Q: The target is an aspartic peptidase domain-containing protein from Rhizophagus.

Target sequence: MVFVNCVVEENIPIKASIDTSADVNCISQKHISELGVSYHDENNSIKTLDASYSTLGKVNLHISFNDGKKHKSTPGEFIVVGPDWPEPELILGGPWFQESGATLDIRNSKLLLDNNFAIPFKEVKYEPNAK

Starting minibinder: QKKYSEKEDKKVLEKAEEFKDELIEWYEKGGSDDEFYKLHKRVMTYFRKNKGMSEETRKVFDLLRNLMIKLEKLKKRQ

A: All structures and outcomes here are computed predictions, and none has been checked by experiment.

Q: Compare the binder mutant p.Arg58Tyr with the starting sequence, its parent. Which is predicted to bind more tightly?

A: The parent. Its Arg58, in helix 3, hydrogen-bonds to the backbone of Gly36 in a target loop. The mutant has no reliable pose, so its contacts are unknown, but a stiff tyrosine may be unable to reproduce that bond.

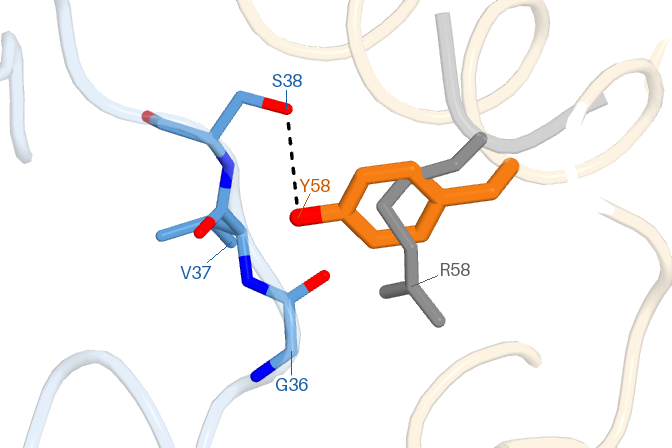
The p.Arg58Tyr swap near target Gly36, Val37 and Ser38, with the old side chain gray, the new one orange and target residues blue. Throughout, dashed lines are the polar contacts of just the one model drawn; a bond that most other predictions lack is treated as absent in the text.

Q: Is predicted binding gained or reduced with p.Met44Ala, p.Phe47Gln and p.Glu72Tyr together?

A: Reduced. In the parent's helix 2, Met44 rests against target Glu9 and Asn11, and Phe47 against target Gly36. In helix 3, Glu72 hydrogen-bonds to target His62. The swaps could cost both packing and polar contact, but the mutant's placement is uncertain and none can be singled out.

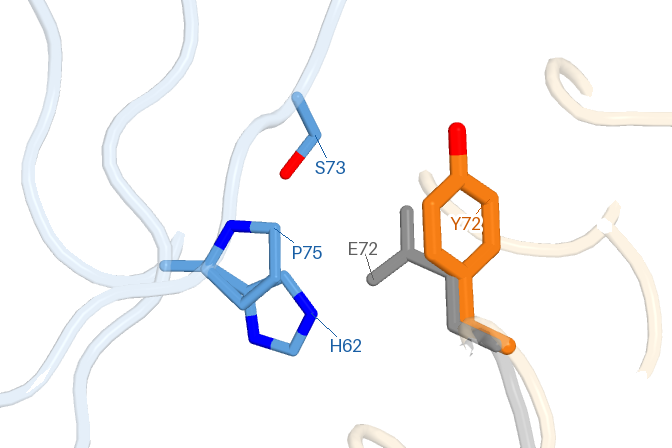
The p.Glu72Tyr swap, laid onto the parent's pose, near target His62, Ser73 and Pro75.

Q: Do p.Ile69Val, p.Glu72Thr and p.Lys73Glu undermine what the parent sequence does well?

A: Yes, they are predicted to. Along the parent's helix 3, Ile69 lies against target Asn60 and His62, Glu72 bonds to His62, and Lys73 touches target Pro75 and forms a salt bridge with target Glu99. No dependable pose emerges. Shorter side chains may fall short of the target strand, and the binder's new glutamate could repel Glu99.

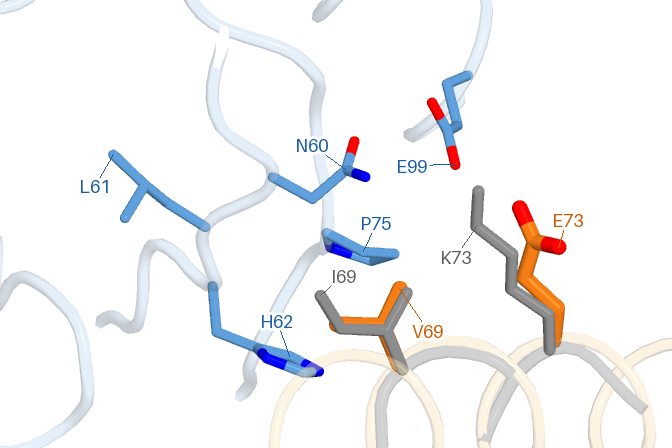
The p.Ile69Val and p.Lys73Glu swaps, laid onto the parent's pose, near target Asn60, His62, Pro75 and Glu99.

Q: Is the combination of p.Met44Arg, p.Arg48Lys and p.Lys76Asn a gain-of-affinity change?

A: No, it reduces predicted affinity. Besides altering Met44, it replaces the binder's Arg48, which packs and hydrogen-bonds with target Asn11 and pairs with target Glu34. Lysine keeps the charge but has fewer ways to donate hydrogen bonds. Binder Lys76 only grazes target Ser73 and Pro75. The mutant cannot be placed with confidence, and the cause remains open.

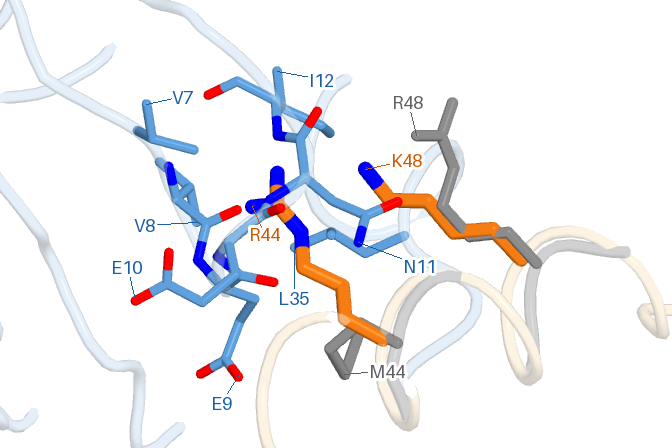
The p.Met44Arg and p.Arg48Lys swaps, laid onto the parent's pose, near target Glu9, Asn11, Ile12 and Leu35.

Q: Between p.Glu14Lys and the parent sequence, which is expected to bind more tightly?

A: Neither; they look equivalent. Binder Glu14 sits in helix 1 and has no lasting contact with the target, which may be why reversing its charge matters little. The mutant's pose is uncertain, though.

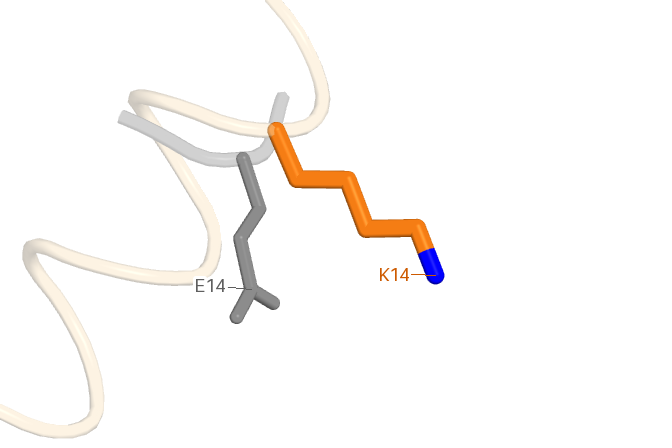
The p.Glu14Lys swap, with no target residue close enough to be drawn.

Q: Does modelled binding rise or fall with p.Arg58Glu?

A: It falls, and no trustworthy pose is found. Glutamate cannot donate the hydrogen bond that binder Arg58 gives to the backbone of target Gly36. Taken with the tyrosine result, this suggests the position favors a long, flexible donor.

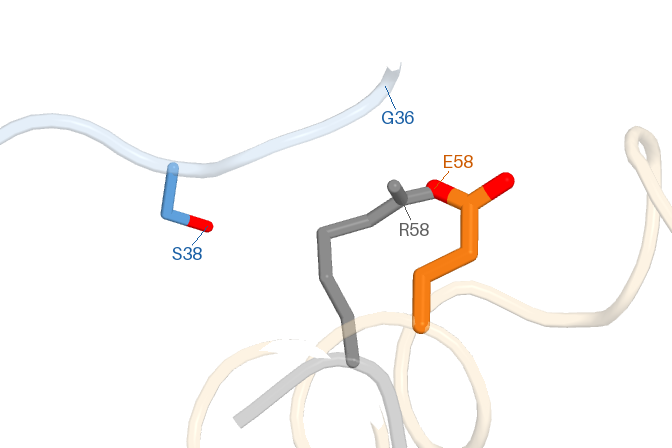
The p.Arg58Glu swap near target Gly36 and Ser38.

Q: Does p.Arg65Glu weaken the parent's predicted hold on the target?

A: Yes, it weakens it. Arg65, in the binder's helix 3, forms a salt bridge with target Glu9, leans on Val37 and hydrogen-bonds to the backbone of Asn60. The mutant's geometry is unresolved, but glutamate would give up arginine's reach and donor groups and bring a like charge toward Glu9.

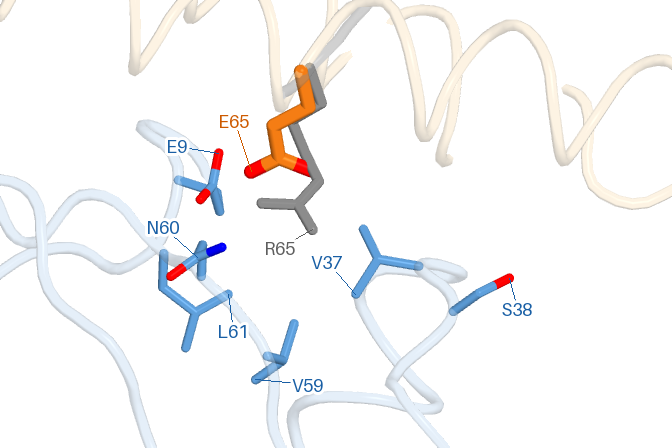
The p.Arg65Glu swap, laid onto the parent's pose, near target Glu9, Val37 and Asn60.

Q: Do p.Tyr37Asn, p.Lys51Leu and p.Arg65Gln together bring a gain in affinity?

A: No, computed affinity drops. The parent's Tyr37, in helix 2, packs against target Glu10 and His71, while its loop residue Lys51 just brushes target Glu34. Asparagine offers less surface than tyrosine, and glutamine cannot keep Arg65's salt bridge to target Glu9. Either could matter, but the swaps come together and yield no convincing pose.

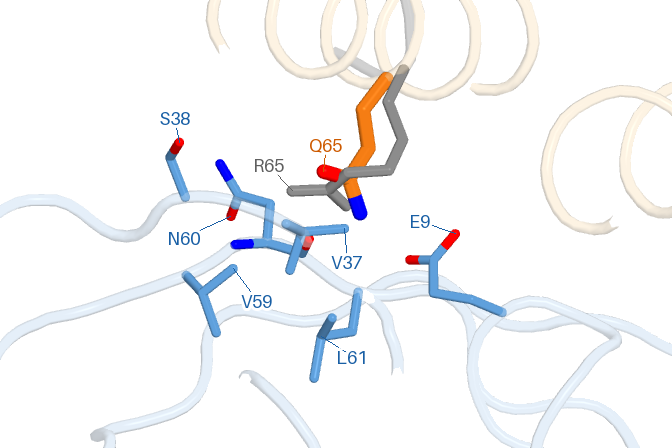
The p.Arg65Gln swap, laid onto the parent's pose, near target Glu9, Val37 and Asn60.

Q: Set p.Met44Arg alone against the parent sequence. Which has the tighter predicted binding?

A: The parent. Binder Met44 packs against target Glu9 and Asn11. A positive charge beside Glu9 might look attractive, yet the mutant settles into no reliable pose. The site probably suits a flexible, nonpolar side chain better than a charged group that prefers water.

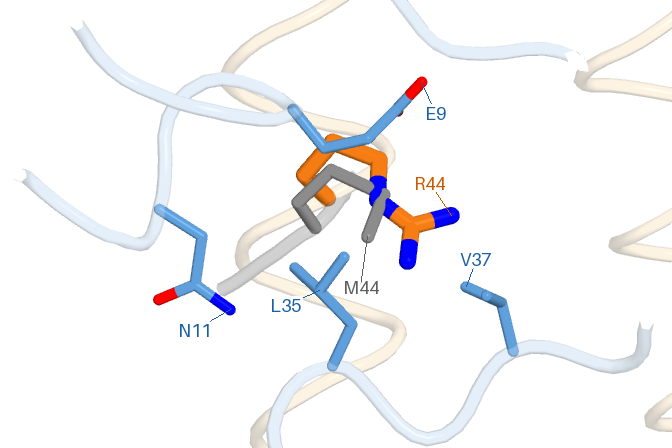
The p.Met44Arg swap near target Glu9, Asn11, Leu35 and Val37.

Q: Is binding expected to be gained or reduced with p.Ile69Ser?

A: Reduced. Binder Ile69 covers target Asn60 and His62, whose side chains point the same way from a strand. Small, polar serine would likely leave that surface uncovered, although the mutant's own contacts cannot be established.

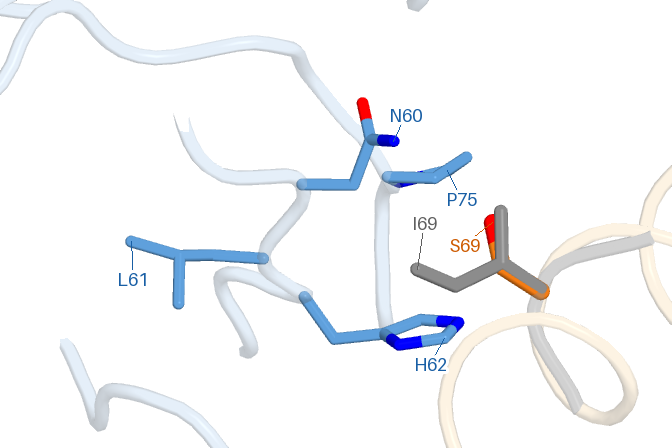
The p.Ile69Ser swap, laid onto the parent's pose, near target Asn60, His62 and Pro75.

Q: Does p.His40Gln undercut the parent sequence?

A: Yes, the prediction is weaker binding. His40, in the binder's helix 2, hydrogen-bonds to target Glu9 and nestles against Glu9, Glu10 and His62. Glutamine can also donate hydrogen bonds, so the ring's shape may be what counts. The mutant's pose is too uncertain to confirm this.

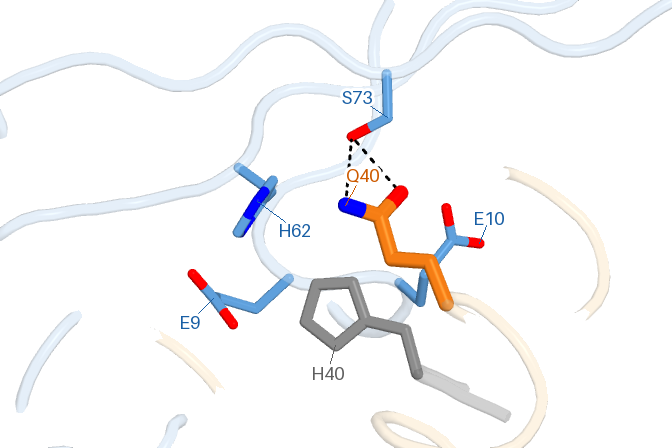
The p.His40Gln swap near target Glu9, Glu10 and His62.

Q: Is the set p.Phe36Arg, p.Phe47His and p.Glu55Asp a gain-of-affinity change?

A: Yes, predicted affinity improves greatly, and this mutant becomes the parent sequence. In helix 2, binder Phe36 hardly reaches target His62, whereas Arg36 hydrogen-bonds to target Ser73. His47 lies against target Gly36 as Phe47 does, and neither residue at binder position 55, in helix 3, makes steady contact.

Elsewhere, binder Asn66 gains a hydrogen bond to target Asn60, and binder Met68 and Ile69 gain packing on target His62 and Pro75, respectively. Binder Met44 and Arg48 stop packing against target Asn11, and Arg48 loses its salt bridge to target Glu34. The binder may sit better along the target's strands, but no single swap can take the credit.

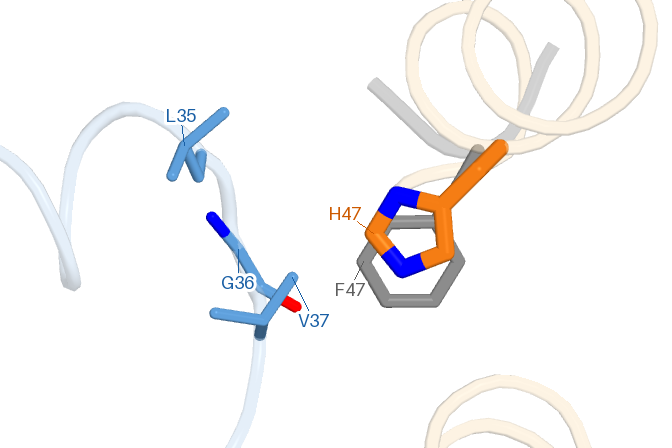
The p.Phe47His swap near target Leu35, Gly36 and Val37.

Q: Compare p.Val60Ala with this new parent. Which is modelled to bind more tightly?

A: The p.Val60Ala mutant, which takes over as parent. Neither valine nor alanine at this position in the binder's helix 3 steadily touches the target, and binder Arg36 loses its bond to target Ser73. The contacts do not explain the gain. Alanine's preference for helices could help indirectly.

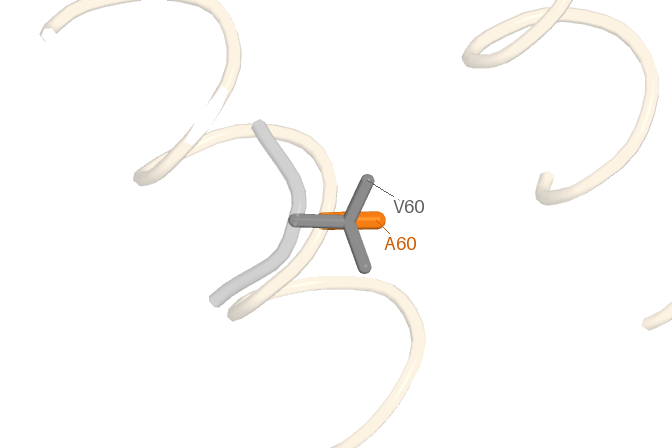
The p.Val60Ala swap, with no target residue close enough to be drawn.

Q: Is predicted binding gained or reduced with p.Lys73Arg?

A: Neither; it is about the same, so the parent keeps Lys73. Both side chains form the salt bridge with target Glu99, suggesting that either positive residue serves. Binder Arg36 also regains its bond to target Ser73, with no evident benefit.

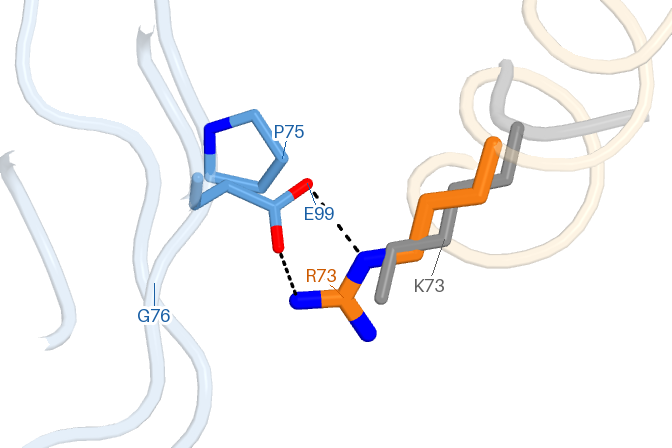
The p.Lys73Arg swap near target Pro75 and Glu99.

Q: Do p.Arg36Thr, p.Tyr37Asn and p.Thr45Ile undermine the parent sequence?

A: Yes, predicted binding is far weaker. All lie in the binder's helix 2. Arg36 lightly touches target His62 and Ser73, and Thr45 lightly touches target Asn11, but their replacements make no steady contact. Tyr37 packs against target His71, whereas Asn37 only skims His71 and Ser73.

Farther away, binder Lys51 and Arg58 lose their bonds to the backbone of target Glu34 and Gly36, respectively, and binder Arg65 loses its salt bridge to target Glu9. New contacts from binder Arg58 to target Ser38 and from binder Lys73 to target Glu99 apparently do not compensate. Losing the aromatic ring may unsettle the interface, though that swap is never tested alone.

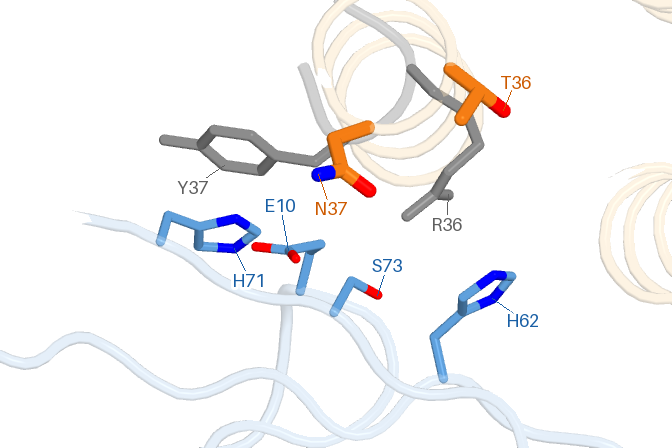
The p.Tyr37Asn and p.Arg36Thr swaps near target Glu10, His62, His71 and Ser73.

Q: Is p.His47Val a gain-of-affinity swap?

A: Yes, predicted affinity improves, and the swap is kept. Like histidine, valine packs against target Gly36. Binder Met44 gains packing on target Asn11 and Leu35, and binder Tyr37 on target Ser73, while binder Met68 leaves target His62. Glycine has no side chain, so a compact nonpolar partner may let helix 2 settle closer to this loop.

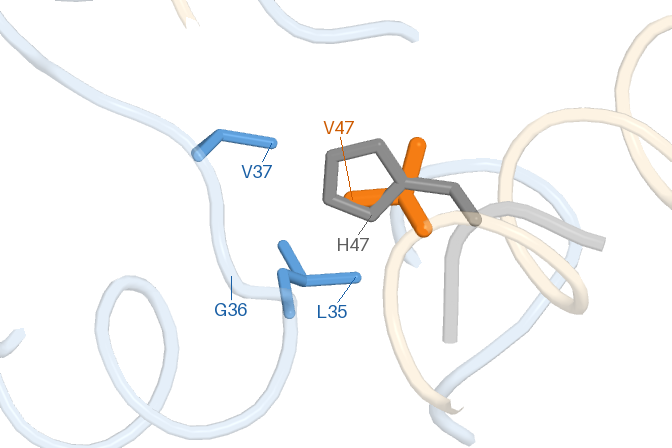
The p.His47Val swap near target Leu35, Gly36 and Val37.

Q: Which design comes out best overall?

A: That mutant, which differs from the start by p.Phe36Arg, p.Phe47Val, p.Glu55Asp and p.Val60Ala. It is predicted to bind far better than the start, and its interface is modelled with confidence.

Final sequence: QKKYSEKEDKKVLEKAEEFKDELIEWYEKGGSDDERYKLHKRVMTYVRKNKGMSDETRKAFDLLRNLMIKLEKLKKRQ

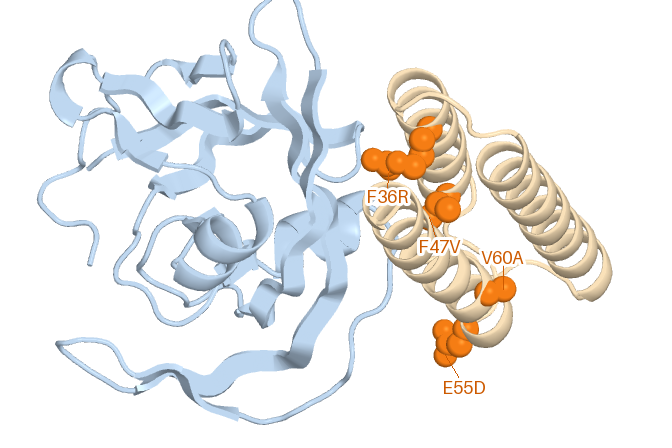
The final complex, with the target pale blue, the binder pale orange and side chains that differ from the start as orange spheres.

Q: What does this target want from a binder?

A: The predictions favor an interface carried by helices 2 and 3. On helix 2, that means a histidine ring at 40 beside target Glu9, flexible nonpolar methionine at 44, and compact valine at 47 against target Gly36. On helix 3, it means arginine at 58 for the Gly36 backbone, arginine at 65 for Glu9 and the Asn60 backbone, and a bulky hydrophobic residue at 69 over Asn60, His62 and Pro75. Position 73 accepts lysine or arginine opposite Glu99.

The final model also supports binder Tyr37 against target His71, binder Arg48 reaching target Asn11 and Glu34, and binder Glu72 bonded to target His62, though these are changed only in groups. Away from the interface, alanine is preferred to valine at binder position 60.

The predictions argue against glutamate at binder positions 58 and 65, tyrosine at 58, arginine at 44, glutamine at 40 and serine at 69. Positive charge appears useful where it meets a target acid or backbone oxygen, provided it does not displace nonpolar packing.